# Tuning a minibinder against a plasmid replication-relaxation protein

The target was a Bacillaceae protein involved in plasmid replication and relaxation, possibly just one domain of it. Its binding site combined a helical face with strand edges and neighboring loops.

Target sequence: MEEYLNVYKDGENIYYLNSKGREAVNCLKVRKKTTTIEHYLMRNYLYITLGCPANWRNEIQIINGKDKDKIICRTDALIDNSGAYTIIEVDNEQKMNENIKKIDRYRELIKRKAFGRFASVPKFIWITKTEYRRNELLKASEGLNVTVYLLSDFKNRGK

Starting 64-residue minibinder: MTKEEAYDLLRRYAHGEIELSPEQVDELLLLWAEYGEDFPPIPPEDPNSPGRYEGRTFYLDEDQ

The predicted pose of the binder on its target:
Amino acid sequence: MEEYLNVYKDGENIYYLNSKGREAVNCLKVRKKTTTIEHYLMRNYLYITLGCPANWRNEIQIINGKDKDKIICRTDALIDNSGAYTIIEVDNEQKMNENIKKIDRYRELIKRKAFGRFASVPKFIWITKTEYRRNELLKASEGLNVTVYLLSDFKNRGK
Amino acid sequence: MTKEEAYDLLRRYAHGEIELSPEQVDELLLLWAEYGEDFPPIPPEDPNSPGRYEGRTFYLDEDQ
């Protein structure tokens, strides 16, 4: 049995934190969020929402082209399933114009067929803080395969 | 609790194997977030991926 877990049966085994587990998690509450910690927190909410994919790579810099034609896109995470890509982007407190420029770089990569001549274009998953920012990201991403989550979507999912 | 233990709890939660309250999820994610880009570790290169990885750099050539 896991050191931090108990179990009860309701059609199947249901695991939950025991007193040791609850105490261990409660000791974490003294930590404070910084802007950097919040950025990683938002990324990690997506990671667990997607089921903790084994092919998830944090902070991948995508490079295509040479010299004057070089495009560099730094992802918050990249899921690479044998050339079927999902690109993860976190928008915490960035200037929206910088997000739009990044989206334009992704559009250029797609135009170049950099992700593959016959492969589907990448899927894009964003997480942001407000409905306004979600709408701006969706507008800028028109025509792309994009999903935009709000951070509140995850904070409320526990029911 | 260690980062590996927190990761294991969160992974099991994500897979529906354990129940965690929203507060418990937040606290575990805060511990995990302190490790920045270092966790989870980089998986092995996918030999069927058309690009080439060098650490955290992915070279994506036009022809695949």
């Amino acid at each position: 049995m896991e050191e931090y877990l108990n179990v009860y049966k309701d059609g199947e085994n249901i695991y939950y934190l025991n007193s040791k587990g609850r105490e261990a998690v409660n000791c974490l509450k003294v930590r404070k969020k910084t802007t950097t910690i919040e950025h990683y927190l938002m990324r990690n909410y997506l990671y667990i929402t997607l089921g903790c994919p084994a092919n998830w790579r944090n902070e991948i810099q995508i490079i295509n082209g040479k010299d004057k034609d070089k495009i560099i896109c730094r992802t918050d995470a990249l899921i690479d399933n044998s050339g079927a890509y999902t690109i993860i982007e976190v928008d915490n407190e960035q200037k929206m114009n910088e997000n739009i420029k990044k989206i334009d770089r992704y559009r250029e990569l797609i135009k170049r067929k950099a992700f593959g001549r016959f492969a589907s274009v990448p899927k894009f998953i964003w997480i942001t803080k407000t409905e306004y920012r979600r709408n701006e990201l969706l507008k800028a991403s028109e025509g792309l395969n994009v999903t935009v989550y709000l951070l509140s979507d995850f904070k409320n999912r526990g029911k | 609790m260690t980062k590996e233990e927190a990761y294991d709890l969160l992974r099991r939660y994500a897979h529906g194997e354990i129940e965690l309250s929203p507060e418990q999820v937040d606290e575990l994610l805060l511990l995990w977030a302190e490790y920045g880009e270092d966790f989870p570790p980089i998986p092995p290169e996918d030999p069927n991926s058309p690009g080439r990885y060098e650490g955290r750099t992915f070279y994506l050539d036009e022809d695949q």

All structures and outcomes here were computed, and none was tested experimentally. Throughout, replaced residues belong to the binder, and the residues they touch belong to the target.

## The helices and their flanking contacts

The first variant put leucine in place of Met1, lysine in place of Arg12, leucine in place of Ile18 and glycine in place of Glu62. Met1 had rested on target Tyr4, Ala24 and Val25, and Arg12 had paired with Glu2. Relative to the starting design, predicted complex formation seemed unaffected, and the changes were not kept. Leu1 retained only Tyr4 and the salt bridge disappeared, while Gly62 gained a backbone hydrogen bond to Ala114, perhaps compensating.

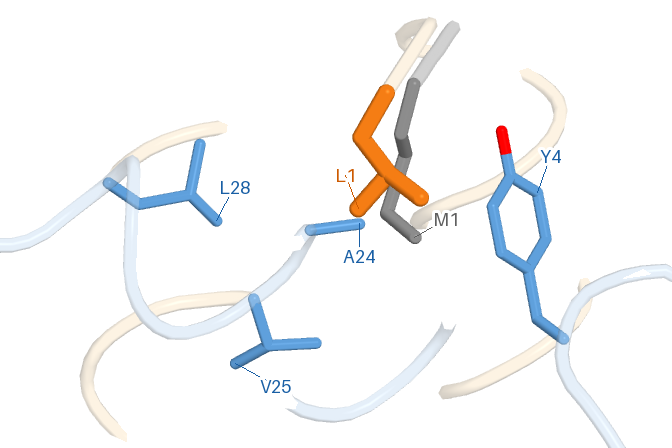
Leucine (orange) in place of Met1 (gray), with target Tyr4, Ala24 and Val25 (blue). Throughout, dashed lines are the polar contacts of just the one model drawn; a bond that most other predictions lack is treated as absent in the text.

Next came tyrosine in place of Glu19, tryptophan in place of Leu29, asparagine in place of Pro44 and histidine in place of Tyr53. Leu29 had packed against target Leu41, Asn44, Tyr45 and Ile48, and Tyr53 had hydrogen-bonded to Asp80. The result was a far looser predicted binder than the running best. Trp29 kept the same neighbors, but His53 lost the hydrogen bond and its packing on Arg57, a plausible cost.

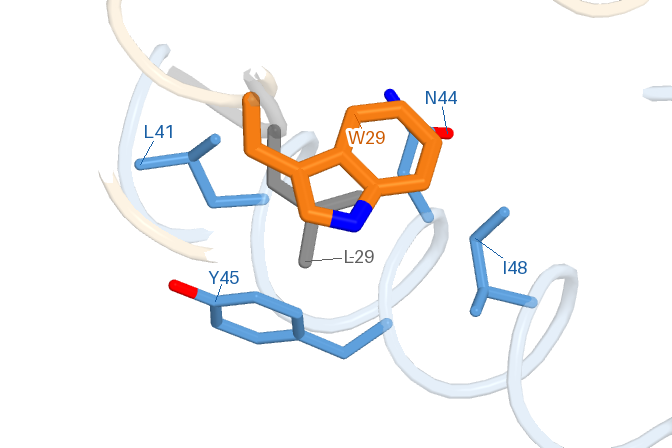
Tryptophan in place of Leu29, with target Leu41, Asn44, Tyr45 and Ile48.

Another variant had tyrosine in place of Arg12 and Gly36, leucine in place of Gln24 and glutamine in place of Pro43. Gly36's backbone had bonded to target Arg43, and Pro43 had lain against Asn55, Trp56 and Arg57. The prediction was that binding weakened. Neither tyrosine found a steady partner and Gln43 left Trp56, so the larger side chains apparently gave up more than they gained.

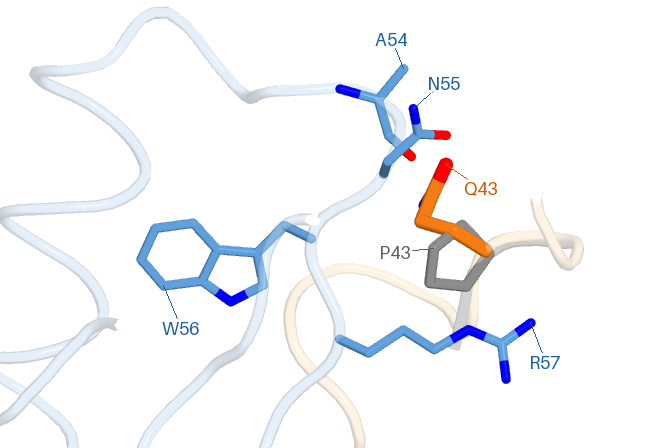
Glutamine in place of Pro43, with target Asn55, Trp56 and Arg57.

Glutamine in place of Ala14, proline in place of Ala33, threonine in place of Glu34 and methionine in place of Leu60 followed. The alanines had sat against the target's helical face, and Leu60 had made backbone bonds to Ile63 and Asn64. These changes were expected to weaken the complex. The binder shifted, losing those bonds and both alanines' contacts, possibly because proline distorted its second helix.

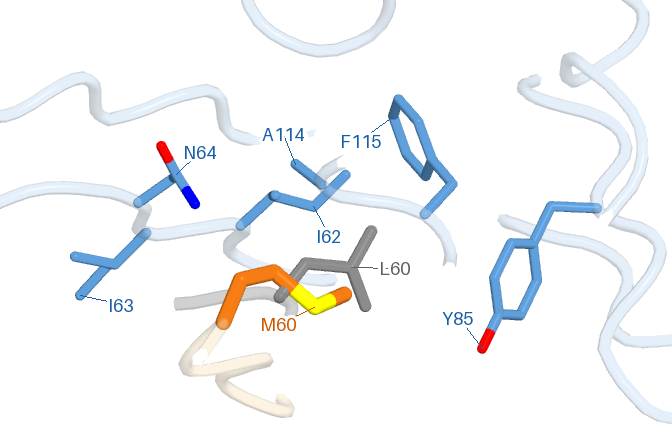
Methionine in place of Leu60, with target Ile62, Ile63, Asn64 and Phe115.

The next variant carried leucine in place of Glu5, tyrosine in place of Glu19 and serine in place of Glu45. Glu5 had hydrogen-bonded to target Tyr4, and Glu19, on a strand, had packed on Ile14. Predicted engagement fell far below the running best. Leu5 could not make that bond, and Tyr19 again traded Ile14 for Tyr16, though these modest losses did not clearly explain the drop.

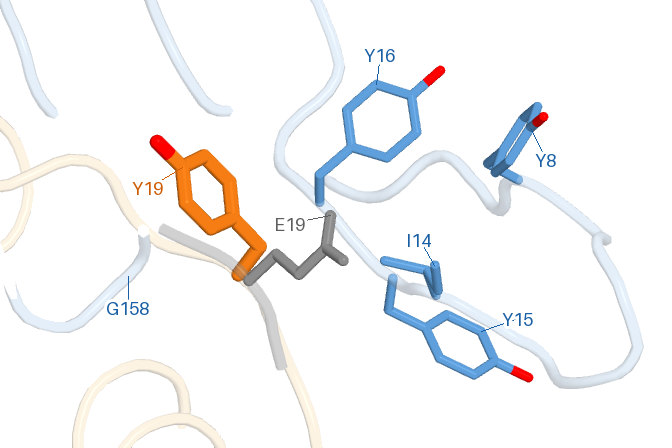
Tyrosine in place of Glu19, with target Ile14, Tyr15 and Tyr16.

Tyrosine in place of Leu10, phenylalanine in place of Gln24, proline in place of Leu31 and valine in place of Ser49 came together. Gln24 had touched target Leu17 and Val25, Leu31 had touched Leu28, and Ser49 had bonded to Asp80. Next to the running best, this variant was predicted to bind far worse. It could not be placed reliably on the target; a mid-helix proline, unable to donate a backbone hydrogen bond, was one suspect.

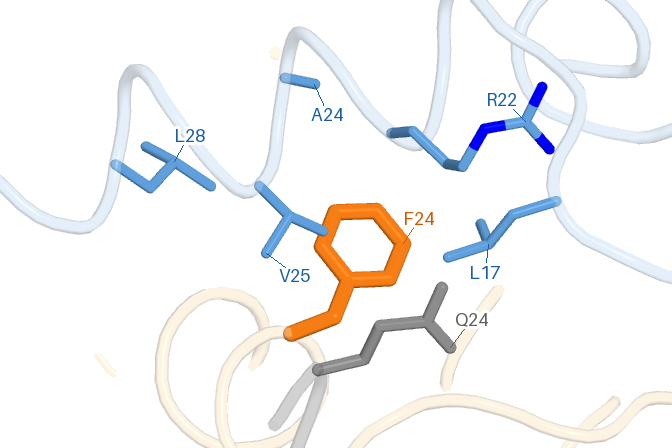
Phenylalanine in place of Gln24, with target Leu17 and Val25.

## The long loop and its neighbors

Asparagine in place of Asp8, leucine in place of Phe39 and arginine in place of Pro50 were then tried. Asp8 had lain near target Glu2, Phe39's backbone had bonded to Asn58, and Pro50 had touched Gly83 and Tyr85. The changes seemed to favor the modelled complex, and this became the running best. Arg50 reached Phe115 and Gly116 while its backbone bonded to Tyr85, and Asn8 removed a like-charge pairing. Either could have helped.

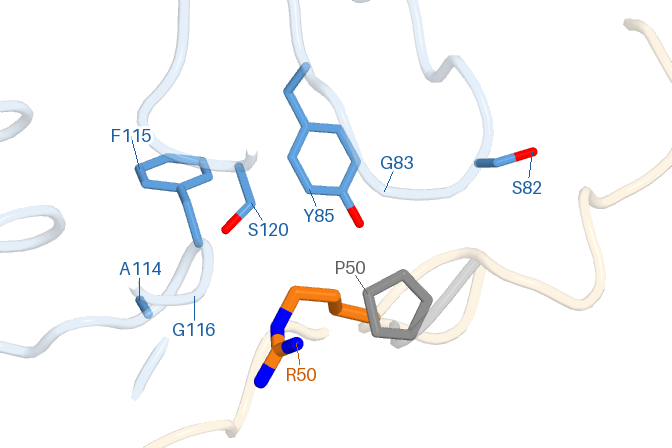
Arginine in place of Pro50, with target Tyr85, Phe115 and Gly116.

Onto that design went glutamine in place of Glu34, aspartate in place of Glu37, phenylalanine in place of Pro40 and glutamate in place of Thr57. Glu37 had sat near the like-charged target Glu59, and Pro40 on Tyr47 and Trp56. The resulting binder was predicted to be tighter and became the running best. Asp37, though still near Glu59, formed a salt bridge with Arg43, and Phe40 extended the packing to Asn44 and Asn58. Both were plausible contributors.

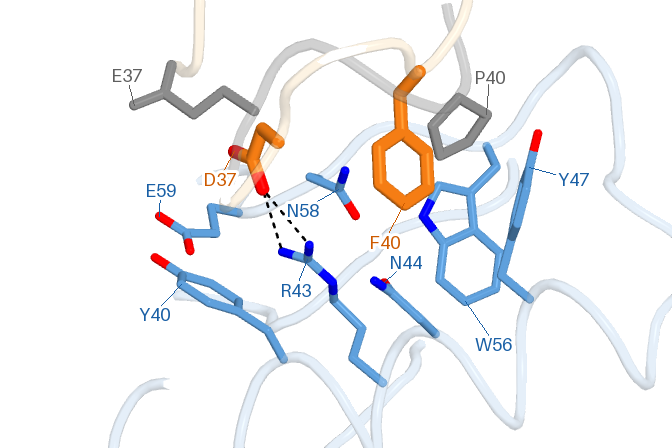
Phenylalanine in place of Pro40 and aspartate in place of Glu37, with target Arg43, Tyr47 and Trp56.

## The strand edges and surrounding surface

The following variant placed alanine at Asp46, arginine at Tyr53, proline at Glu57 and glycine at Leu60. Asp46 had bonded to target Ser82, Glu57 had touched Ile63, and Leu60 had packed on Ile62, Ala114 and Phe115. Binding was predicted to weaken greatly, and no dependable binding arrangement emerged. Proline and glycine generally suit strand pairing poorly and may have undone it here.

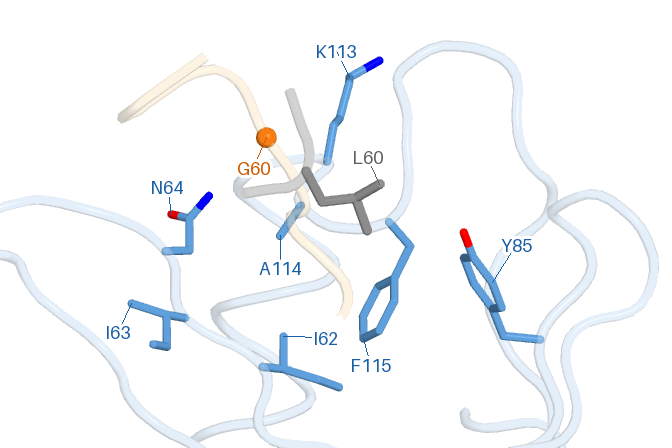
Glycine in place of Leu60, with target Ile62, Ala114 and Phe115.

Proline in place of Phe40 and threonine in place of Glu57 restored starting residues, alongside tyrosine in place of Phe58, which had packed on target Ile60, Ile62, Leu78 and Tyr85. The complex was expected to be about unchanged, so the running best stayed. Tyr58 exchanged some packing for a hydrogen bond to Tyr85. Phe40 and Glu57 thus looked dispensable, unless the tyrosine masked their loss.

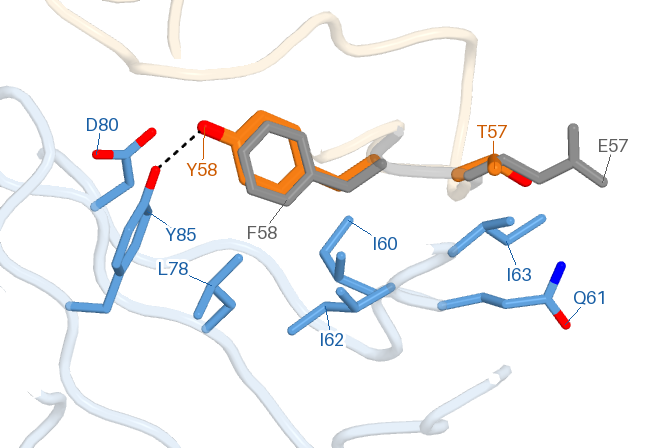
Tyrosine in place of Phe58 and threonine in place of Glu57, with target Ile63, Leu78 and Tyr85.

Next were phenylalanine in place of Trp32, isoleucine in place of Asp37, arginine in place of Tyr53 and aspartate in place of Glu62. Trp32 had packed on target Asn44 and Tyr47, and Asp37 had paired with Arg43. Predicted engagement was sharply reduced. Phe32 lost Tyr47, Ile37 lost the salt bridge, and Arg53 faced the positive Arg57, all likely penalties.

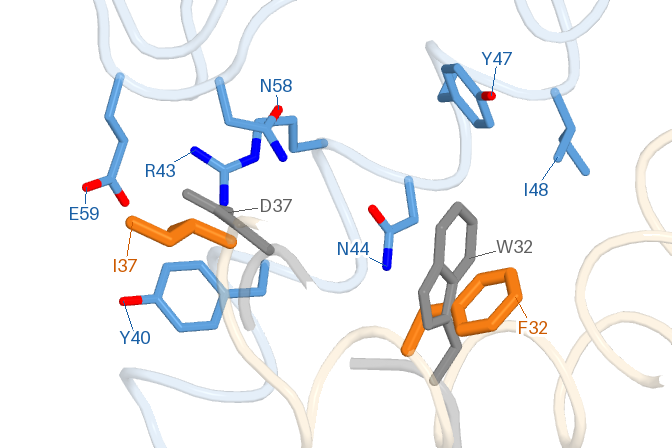
Isoleucine in place of Asp37 and phenylalanine in place of Trp32, with target Arg43, Asn44 and Tyr47.

Glutamine in place of Asn48, aspartate in place of Ser49, phenylalanine in place of Tyr53 and proline in place of Asp61 followed. Ser49 and Tyr53 had both hydrogen-bonded to target Asp80. Next to the running best, modelled binding was worse. Both bonds vanished and Asp49 brought negative charge beside Asp80, suggesting that this carboxylate preferred hydroxyl partners.

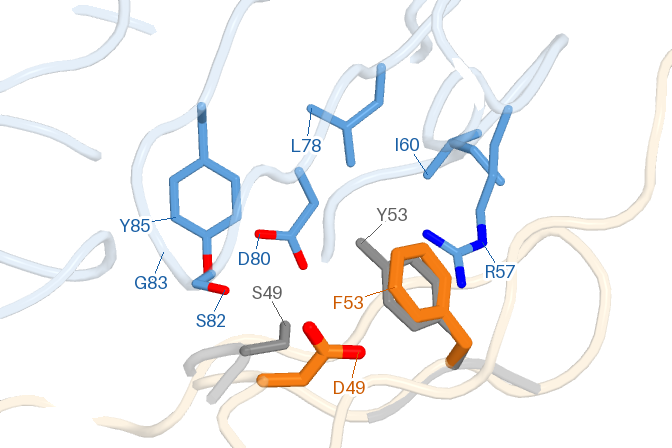
Phenylalanine in place of Tyr53 and aspartate in place of Ser49, with target Arg57, Asp80 and Tyr85.

Another variant combined proline in place of Leu9, isoleucine in place of Leu20, lysine in place of Glu27 and glycine in place of Asp46. Both leucines had packed on target Leu17, Glu27 on Val25 and Lys29, and Asp46 on Ser82. The changes seemed strongly to disfavor the predicted complex. The binder moved, Pro9 and Ile20 met Tyr15 instead, and Lys27 and Gly46 had no steady partners. Proline may have disrupted the first helix.

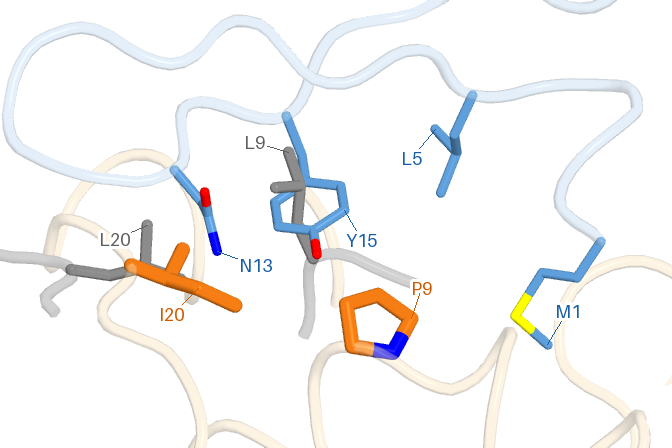
Proline in place of Leu9 and isoleucine in place of Leu20, with target Leu5 and Tyr15 and the old binder overlaid on the new pose.

Proline in place of Phe40 was then joined by tryptophan in place of Tyr53 and alanine in place of Phe58, whose ring had covered the target's hydrophobic patch around Leu78. This was a looser predicted binder. Ala58 kept only backbone bonds. Trp53 spread onto Ile60, Leu78 and Tyr85 but no longer bonded to Asp80, and apparently could not compensate.

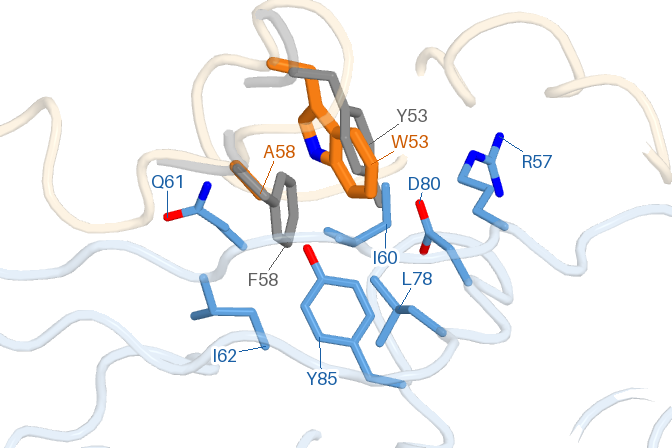
Alanine in place of Phe58 and tryptophan in place of Tyr53, with target Ile60, Leu78 and Asp80.

Valine in place of Leu30 and arginine in place of Glu54 next accompanied proline in place of Phe40. Leu30 had touched target Lys33, while Glu54 had no steady partner. Predicted binding stayed about the same, and the running best was retained. Val30 met Leu41, and Arg54 remained unengaged. Whenever Pro40 returned, binder Tyr7 regained its contact with target Tyr47, perhaps offsetting the smaller ring.

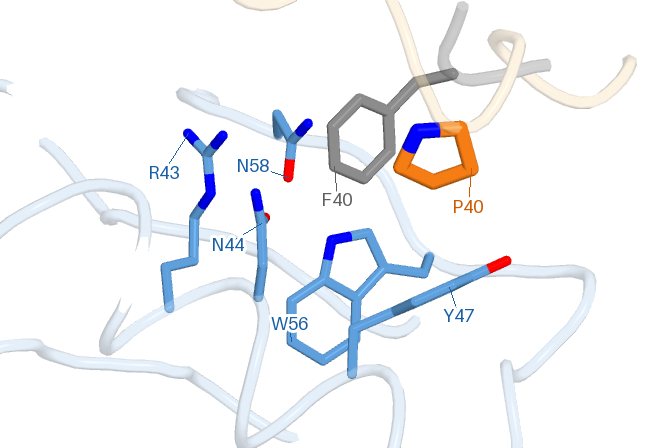
Proline in place of Phe40, with target Asn44, Tyr47, Trp56 and Asn58.

Tryptophan in place of Tyr53 and alanine in place of Phe58 were also combined with aspartate in place of Glu62, which had only grazed target Asn64 and Arg112. The complex was expected to be much weaker. Again the Asp80 bond and Phe58's packing were lost, the likely causes. Asp62 remained marginal, so the contacts did not explain the steeper fall.

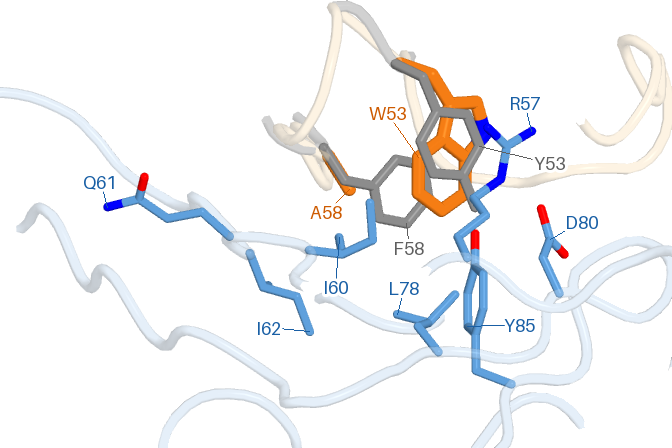
Tryptophan in place of Tyr53 and alanine in place of Phe58, with target Ile62, Leu78 and Asp80.

## The whole interface

The overall best design carried Asn8, Gln34, Asp37, Leu39, Phe40, Arg50 and Glu57, and was predicted to bind far better than the start.

Final sequence: MTKEEAYNLLRRYAHGEIELSPEQVDELLLLWAQYGDDLFPIPPEDPNSRGRYEGREFYLDEDQ

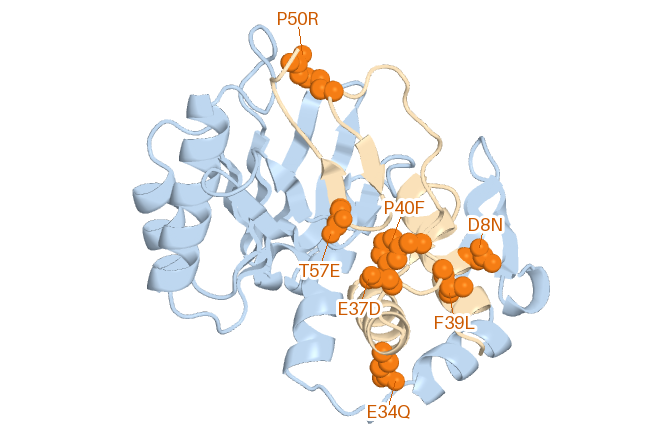
The final complex, with the target pale blue, the binder pale orange and changed side chains as orange spheres.

Because changes always came in groups, preferences at single positions remained inferences. On the helices, the predictions favored leucines at binder positions 9 and 29, small alanines at 14 and 33, and Trp32 against target Tyr47. Along the strand edge, they favored intact backbone pairing, with phenylalanine or tyrosine at 58 and leucine at 60 covering hydrophobic surface.

Among polar contacts, they favored the hydroxyls of binder Ser49 and Tyr53 toward target Asp80, Asp46 toward Ser82, Asp37 toward Arg43, and a long arginine at 50 reaching Phe115. Position 40 accepted either proline or phenylalanine. The predictions argued against new prolines in helices or strands, tyrosine at 19, replacing Tyr53, shrinking Phe58, and adding like charges beside the target's Asp80 or Arg57.